Stepwise changes to a nanobody designed against a Bacteroides TlpA family protein

The target was a TlpA family protein disulfide reductase from Bacteroides.

Target sequence: CNSILSLYLSAFHFFVVTLLKQIPANYQNDELIMKIKEVTEKQKATAAGQKFIDFEMLTPDGKPVKLSDYVGKGKVVLVDFWASWCGPCRREMPNIVEAYAKYKGKNFEIVGVSLDQDADKWKDAIKKLNITWPQMSDLKGWQNEGAQLYAVNSIPHTMLVDADGTILARGLHGEALQAKLEEVLNK

Starting nanobody, numbered sequentially along its chain: QVQLVESGGGLVQTGDSLRLSCAASGRTSSIVFSGWFRQAPGKERELVAAIMHKVDLAYYADFAKGRFTISRDNAKNMLYLRMSSLKPEDTAVYYCAALVFGVSPGRPWLGMYWGQGTQVTVSS

Predicted structure:
């Protein structure tokens, strides 16, 4: 987990919403204030404990796919926001491949959401990184609709979703991801 | 990124005054709110006072009104909490906090940073 977005948490997030309500009327339409409100609302709506928000994209083969085709269907799902151009994503991918191999048979699925802009680079990376789980993208880079809905501002970023569609955790990587999966899937 | 370091805590007696300081470093121009929280043993961390940097507007929790004053020195990147008429129930670890707003490649984001805390103990 990182220095920021332990989205579960802090009295500080609650009090930030309170402080935003105290803003004088002449600042309510201030561009910065409006953007802070927007980000805060997205973070609150997609925090741990909330239900996932659905979105639709395309598979590498160009077929329509919704996140709800996988999430909320009785399996624990790891949603992985990544891109072929992202060095840290590529370095983390062997850990995700290992997790998939270990847990696939334990009511678990992974869904990749790619912030690629080039379909051929995306498909090549899927092959080279040994990605065998479902993938989707709108090829819009940082304008990716899933990334915008979930306030994803850096990648790699993961979201772990329980069998009923409740978000369990966000931002897990490396050994922290492995530990969380063991906790959730081996009980 | 932003780093916060508190100082000024200590042991004082009921009725005393104390000033807490918080030195901020790093990307301090990106801080949009800063404030003080406290946490007593066995209790949840609670907001004491905060400042909205854009308008320099202060907010105080009810228990702090009339006794505590939050202030900033922007040139020195310092946040202060002057506490007066201290009571034993003010005993807690006091934390400086900052909310940072930034625009990374193409997306706005919020980050929250905490100091390590400074102990305030008020004896009866």
């Amino acid at each position: 987990c990182n220095s920021i977005l332990s989205l579960y948490l802090s009295a500080f997030h609650f009090f930030v919403v309170t402080l935003l309500k105290q803003i004088p009327a002449n600042y309510q339409n201030d561009e910065l204030i409006m953007k802070i409100k927007e980000v805060t609302e997205k973070q609150k709506a997609t925090a741990a404990g909330q239900k996932f928000i659905d979105f639709e994209m395309l598979t590498p083969d160009g077929k329509p796919v919704k996140l709800s085709d996988y999430v909320g269907k009785g399996k624990v799902v790891l949603v992985d926001f990544w891109a072929s151009w992202c060095g840290p994503c590529r370095r983390e991918m062997p850990n995700i491949v290992e997790a998939y191999a270990k847990y696939k048979g334990k009511n678990f699925e992974i869904v990749g959401v790619s912030l690629d802009q080039d379909a051929d680079k995306w498909k090549d990376a899927i092959k080279k990184l040994n990605i065998t789980w479902p993938q989707m993208s709108d090829l819009k880079g940082w304008q990716n609709e899933g990334a915008q809905l979930y306030a994803v501002n850096s990648i790699p970023h993961t979201m772990l979703v329980d069998a009923d569609g409740t978000i369990l955790a966000r931002g897990l990587h490396g050994e922290a991801l492995q530990a969380k999966l063991e906790e959730v899937l081996n009980k | 990124q932003v780093q916060l370091v508190e100082s000024g805590g200590g042991l004082v007696q009921t009725g005393d005054s104390l000033r807490l300081s918080c030195a901020a470093s790093g990307r301090t121009s990106s801080i949009v709110f800063s404030g003080w929280f406290r946490q007593a043993p066995g209790k949840e961390r609670e907001l004491v006072a905060a400042i909205m940097h854009k308008v320099d507007l202060a907010y105080y929790a009810d228990f702090a009104k009339g006794r505590f004053t939050i202030s900033r020195d922007n040139a020195k990147n310092m946040l202060y909490l002057r506490m007066s008429s201290l009571k034993p129930e003010d005993t807690a670890v006091y934390y400086c906090a900052a909310l940072v707003f930034g625009v990374s490649p193409g997306r706005p984001w919020l980050g929250m940073y905490w100091g390590q805390g400074t102990q305030v103990t008020v004896s009866s």

All structures and binding outcomes described here were predicted by computer, and none was measured.

The first step, G106S in the nanobody's CDR3, was predicted to leave binding essentially unchanged. Glycine had only grazed the target's Gln143, and serine grazed both Gln143 and Trp142 without settling against either. The small polar side chain seemed to find no useful partner, and the starting design was retained.

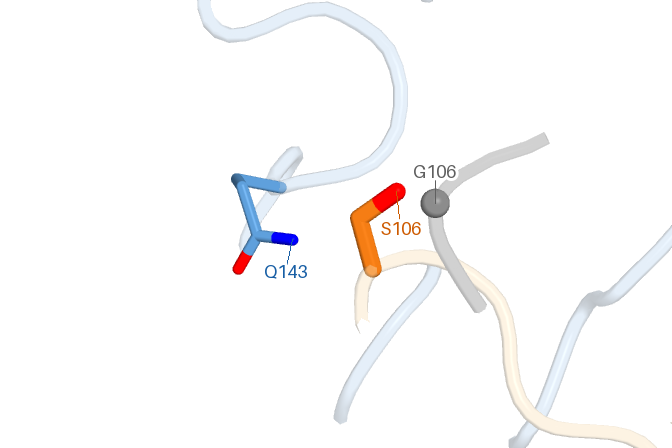
G106S beside Gln143, with the old residue in gray, the new one in orange and the target in blue. These views use one predicted model apiece and draw its polar contacts as dashes; the text follows the consensus of the predictions, so the two can differ.

The next replacement, S104N in the same loop, was computed to be neutral. Serine had no consistent contact with the target, while the longer asparagine just reached the target's Asn153. Elsewhere, the binder's Lys54 lost its packing against target Tyr27. The replacement was not kept.

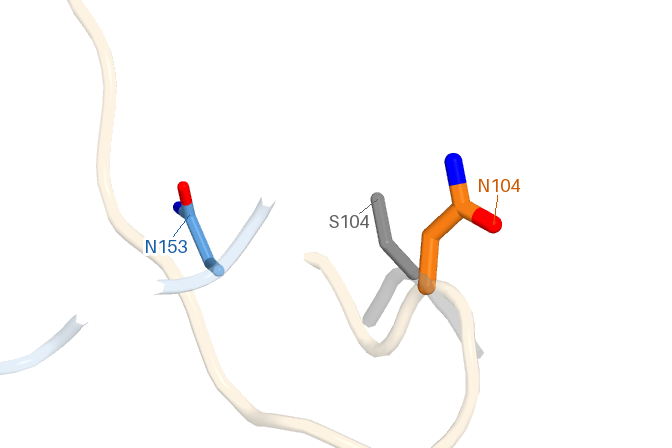
S104N and the target's Asn153.

W109E, also in CDR3, was predicted to be harmless but no improvement. Tryptophan had rested against the target's Asn153, which glutamate only brushed. Since a large aromatic ring could be exchanged for a charged group with so little effect, this contact probably contributed little. The starting design remained the best so far.

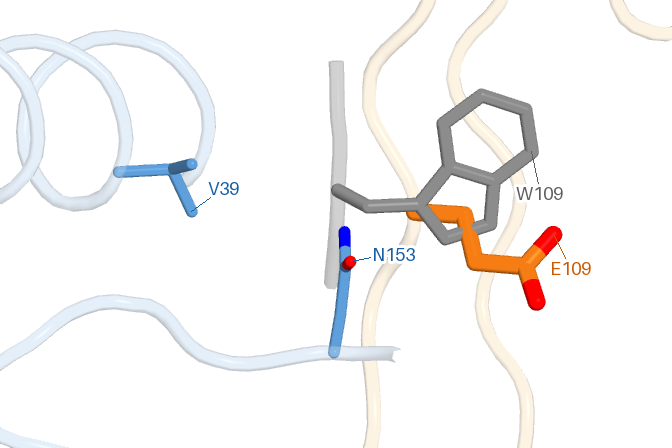
W109E with the target's Val39 and Asn153.

The CDR3 replacement L99V was predicted to improve binding. Leucine had packed against the target's helical residues Phe12 and Val16, and valine kept both while adding Phe15. Contacts also appeared between binder Arg45 and target Leu7, binder Leu57 and target Gln22, and binder Pro105 and target Trp142. A shorter but still hydrophobic side chain may have let the nanobody sit more snugly on the nonpolar helix. This variant became the best design so far.

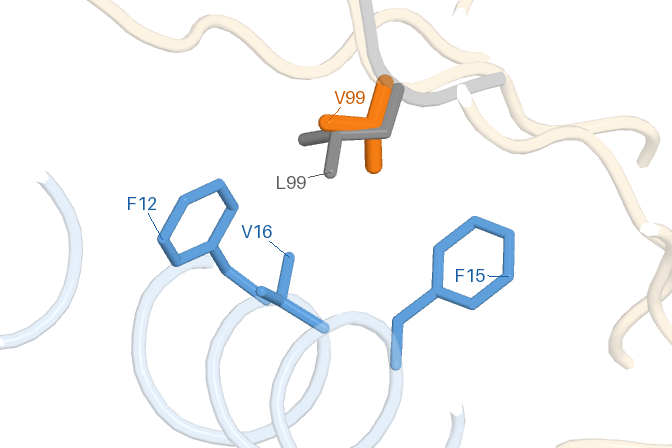
L99V with the target's Phe12, Phe15 and Val16.

On that background, W109Y made no appreciable difference to predicted binding and was set aside. Tyrosine lay against the target's Asn153 just as tryptophan had, so one aromatic ring apparently stood in for the other.

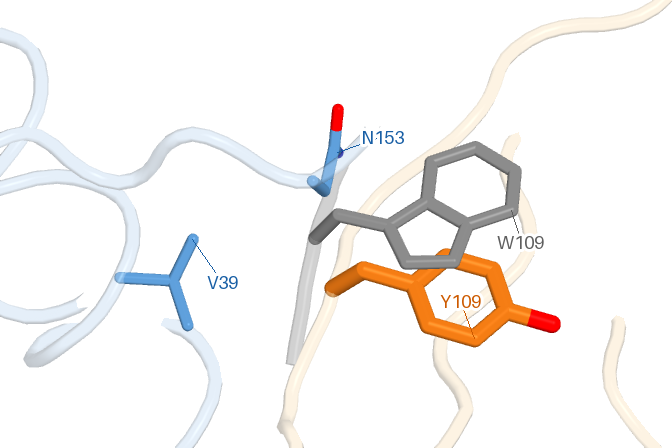
W109Y near the target's Val39 and Asn153.

The following step, I51V in CDR2, was neither favored nor disfavored by the calculation. Both side chains made only glancing contact with the target's Leu19, so shortening this one removed little from the interface. The contact between binder Arg45 and target Leu7 disappeared without evident cost. Isoleucine was retained.

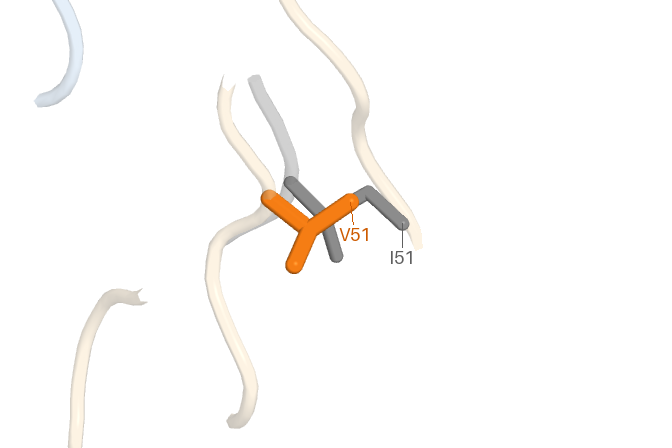
I51V, with no target residue near enough to be drawn.

With S34K in CDR1, the nanobody was expected to be a weaker binder. Lysine, like serine, only skimmed the target's Phe15, and the losses lay elsewhere. The binder's Lys54 gave up its packing on target Tyr27 and its salt bridge with target Asp30, and binder Arg45 left target Leu7. Accommodating a long, charged side chain beside a nonpolar helix may have shifted the nanobody. The replacement was discarded.

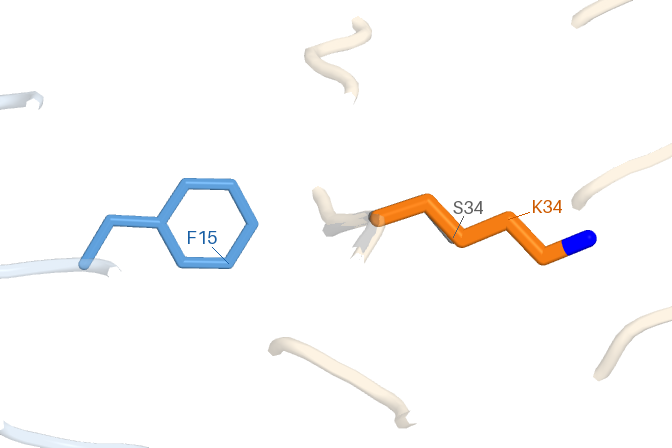
S34K beside the target's Phe15.

F33V in CDR1 and R107F in CDR3 were made together, and the pair was computed to be neutral. Phe33 had covered the target's Phe15, Val16, Leu19 and Ile36, of which valine reached only Phe15 and Leu19. Arg107 had packed against the target's Trp142 and Gln148 and formed hydrogen bonds to the backbone of Ala147 and Val152. Phenylalanine lost those bonds and lay against target Trp142, Val152 and Asn153, while the backbone of binder Gly106 gained a hydrogen bond to target Gln143. A loss at one site might have offset a gain at the other, but the effects could not be separated. Neither was kept.

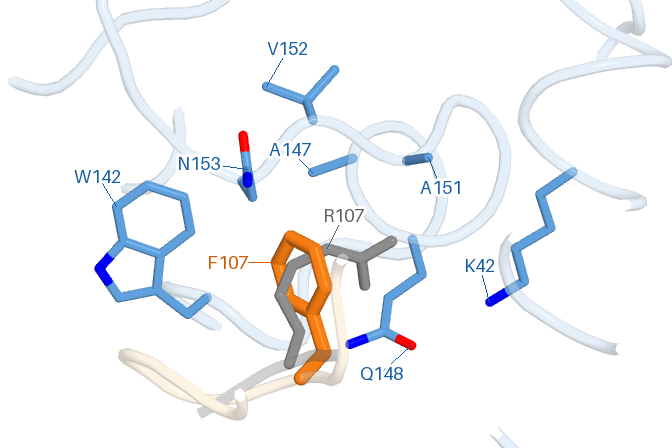
R107F among the target's Lys42, Trp142, Ala147, Gln148, Ala151, Val152 and Asn153.

Predicted binding stayed about the same with P108V in CDR3. Valine preserved proline's contact with the target's Val39, but the surrounding contacts were rearranged. In the binder, Arg107 exchanged its hydrogen bond to the backbone of target Val152 for one to that of Asn153, Gly106 gained a backbone hydrogen bond to target Gln148, and Leu57 reached target Pro24. Binder Pro105 and Arg45 lost their contacts with target Trp142 and Leu7, respectively. These changes seemed to balance, and proline stayed.

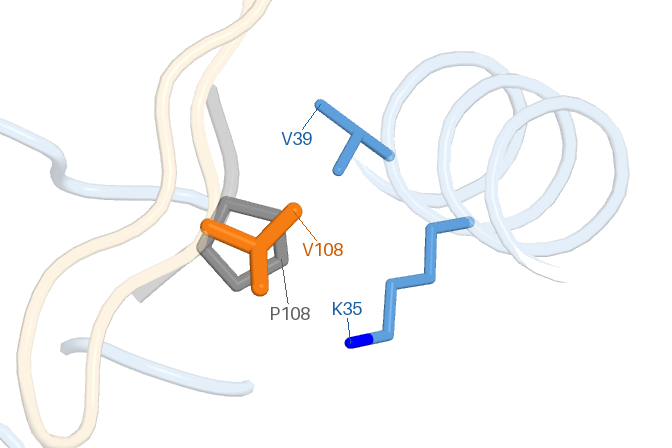
P108V with the target's Lys35 and Val39.

The adjacent CDR1 replacements F33L and S34Y were together predicted to impair binding severely. The variant could not be placed reliably on the target, so its contacts were unknown. Leucine removed the ring that had lain on the target's Phe15, Val16, Leu19 and Ile36, and tyrosine added bulk where serine had scarcely met Phe15. Crowding at position 34 would agree with the S34K result, although neither replacement could be blamed alone. Both were dropped.

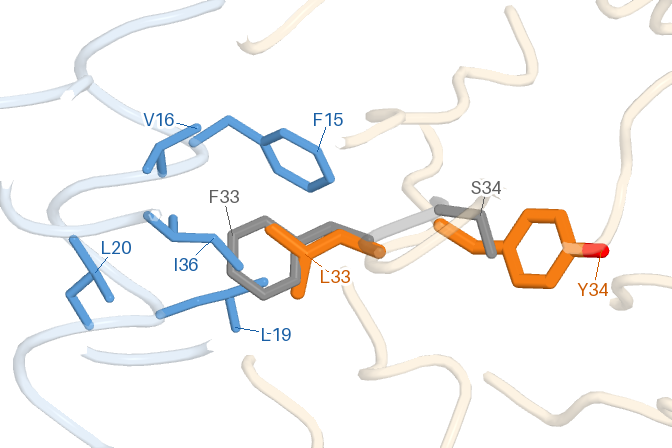
F33L and S34Y with the target's Phe15, Val16, Leu19, Leu20 and Ile36.

Combining F33N in CDR1 with G111D in CDR3 was strongly disfavored by the calculation, and again no trustworthy arrangement of the complex emerged. Asparagine would bring a polar amide to the hydrophobic patch that Phe33 had occupied. Aspartate would add charge and restrict the backbone where glycine had lightly touched the target's Tyr8. Either or both could have been responsible, and the pair was rejected.

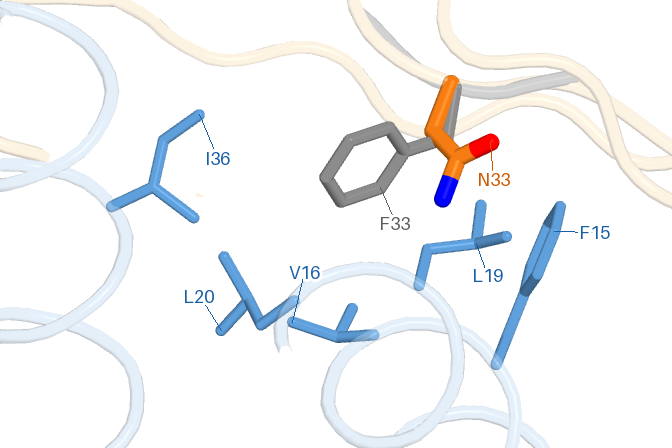
F33N, with the variant laid onto the earlier design's pose, beside the target's Phe15, Val16, Leu19, Leu20 and Ile36.

L57P in CDR2 was predicted to be harmless, though not helpful. Leucine had rested on the target's Gln22, whereas proline met Pro24 in the loop just beyond that helix. Binder Lys54 gained packing against target Asp30, and binder Arg45 lost target Leu7. The exchange appeared to be an even one and was not carried forward.

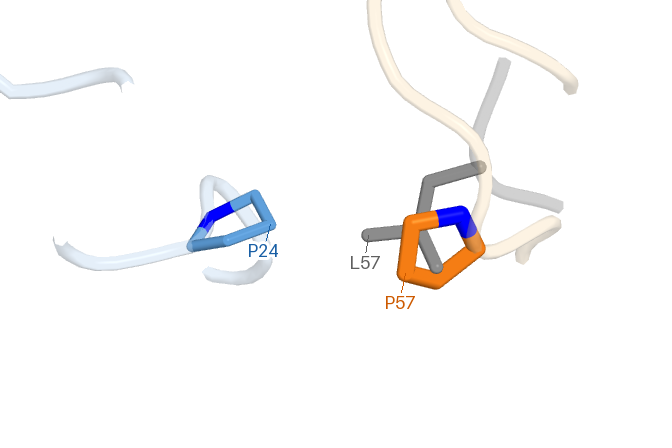
L57P and the target's Pro24, with the old binder laid onto the new pose.

Another CDR2 replacement, M52I, was computed to be favorable. Methionine had contacted the target's Leu19 and Ile23, and isoleucine added Gln22. Its branched, less flexible side chain plausibly fitted the end of the helix better. Binder Arg107 also gained packing on target Asn153, while the contact of binder Arg45 with target Leu7 was lost, again suggesting that it was dispensable. The best design so far now carried L99V and M52I.

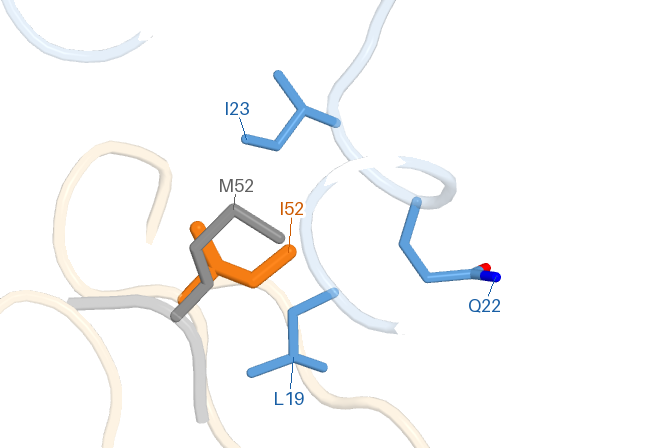
M52I with the target's Leu19, Gln22 and Ile23.

In the next step, F33W in CDR1 was predicted to be very harmful. Tryptophan kept phenylalanine's contacts with the target's Val16, Leu19 and Ile36 and reached Leu20, but it lost Phe15. The larger ring probably fitted poorly among these helical residues, so being aromatic and hydrophobic did not appear to be enough. Phenylalanine was retained.

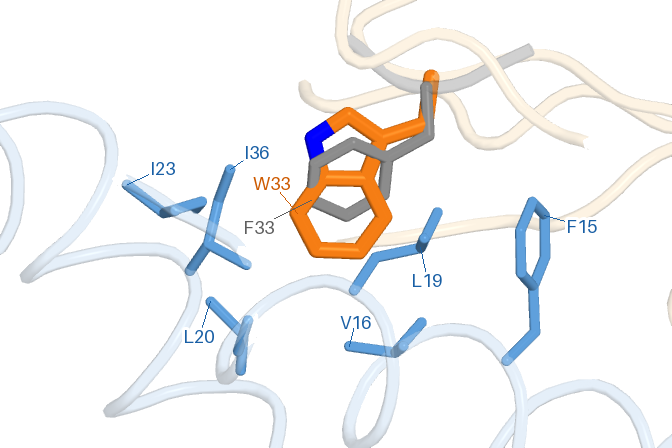
F33W among the target's Phe15, Val16, Leu19, Leu20, Ile23 and Ile36.

W109Y was then made in the design containing Ile52, where it was again computed to be neutral. Both rings packed against the target's Asn153, and the best design so far was unchanged.

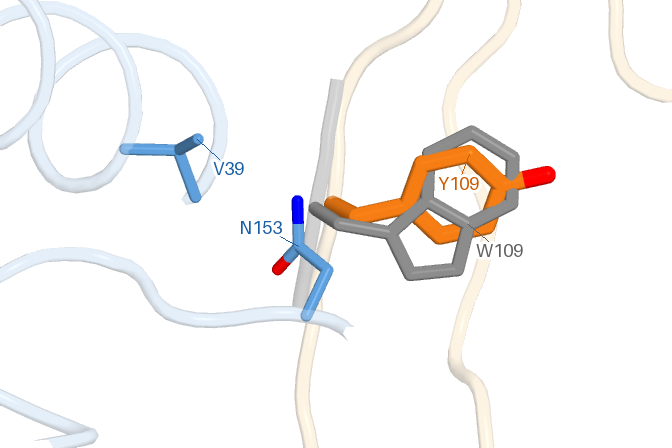
W109Y in the Ile52 design, with the target's Val39 and Asn153.

With R107V and W109Y together in CDR3, the nanobody was expected to be a much stronger binder. Arg107 had lain against the target's Trp142 and Asn153 and donated a hydrogen bond to the backbone of Val152. Valine gave up that bond but packed against all three residues and Ala151, while Tyr109 maintained the contact with target Asn153. Elsewhere, binder Phe33, Lys54 and Pro105 gained target Leu20, Ile33 and Asn153, respectively, and binder Pro108 lost target Val39.

Because W109Y alone had been neutral on this background, the gain most likely came from R107V, although it might have depended on the tyrosine. A compact nonpolar side chain seemed to suit these target loops better than a long, charged one, which is costly to withdraw from water. Both replacements were carried forward.

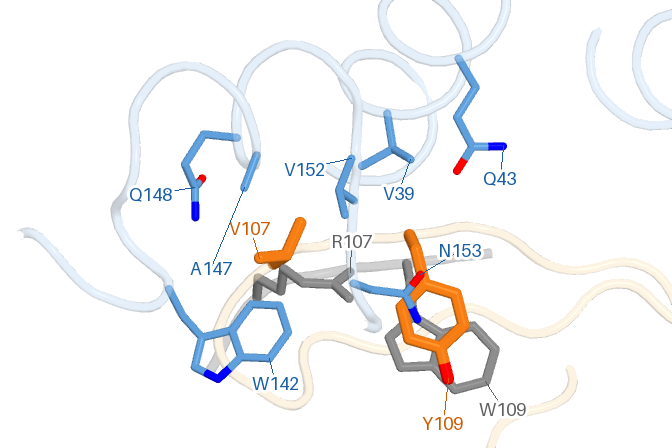
R107V and W109Y with the target's Val39, Gln43, Trp142, Ala147, Gln148, Val152 and Asn153.

P105L in CDR3 was computed to be highly unfavorable. Proline had packed against the target's Trp142 and Asn153, and leucine kept only Trp142. The backbone hydrogen bond from binder Gly106 to target Gln148 also disappeared, as did the contacts of binder Val107 with target Ala151 and binder Lys54 with target Ile33. Proline's rigid ring may have held the loop in a shape that presented its neighbors to the target. The replacement was not adopted.

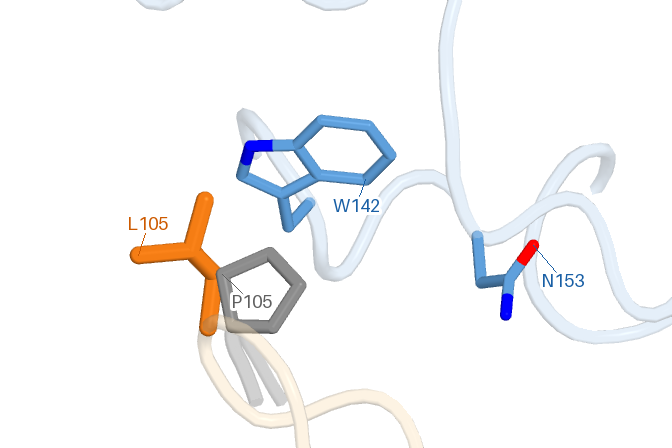
P105L with the target's Trp142 and Asn153.

The best design overall carried M52I, L99V, R107V and W109Y. It was predicted to bind far better than the starting nanobody, and its interface was modelled with confidence.

Final sequence: QVQLVESGGGLVQTGDSLRLSCAASGRTSSIVFSGWFRQAPGKERELVAAIIHKVDLAYYADFAKGRFTISRDNAKNMLYLRMSSLKPEDTAVYYCAAVVFGVSPGVPYLGMYWGQGTQVTVSS

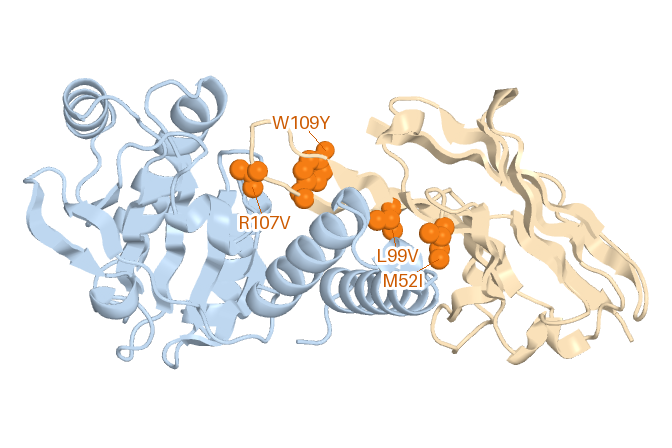
The final complex, with the target in pale blue, the binder in pale orange and the side chains that differ from the start as orange spheres.

Taken together, the predictions favored a binder that covered the target's hydrophobic helical surface with closely fitting nonpolar side chains. The binder's Phe33 lay on target Phe15, Val16, Leu19, Leu20 and Ile36, and compact branched residues were preferred nearby: valine at 99 against target Phe12, Phe15 and Val16, and isoleucine at 52 against target Leu19, Gln22 and Ile23. Binder Phe37, Leu47, Tyr59, Phe101, Leu110 and Met112 extended this surface, and Lys54 formed a salt bridge with target Asp30, although none of these was varied. Against the target's loops around Trp142 and Ala151 to Asn153, the calculation favored proline at binder position 105 and valine at 107, the latter seen only alongside Tyr109.

Binder positions 51, 57, 104, 106, 108 and 109 tolerated the single replacements tried, with no predicted gain. The predictions argued against tryptophan at 33, lysine at 34 and leucine at 105 and, less certainly because they came in pairs, against leucine or asparagine at 33, tyrosine at 34 and aspartate at 111.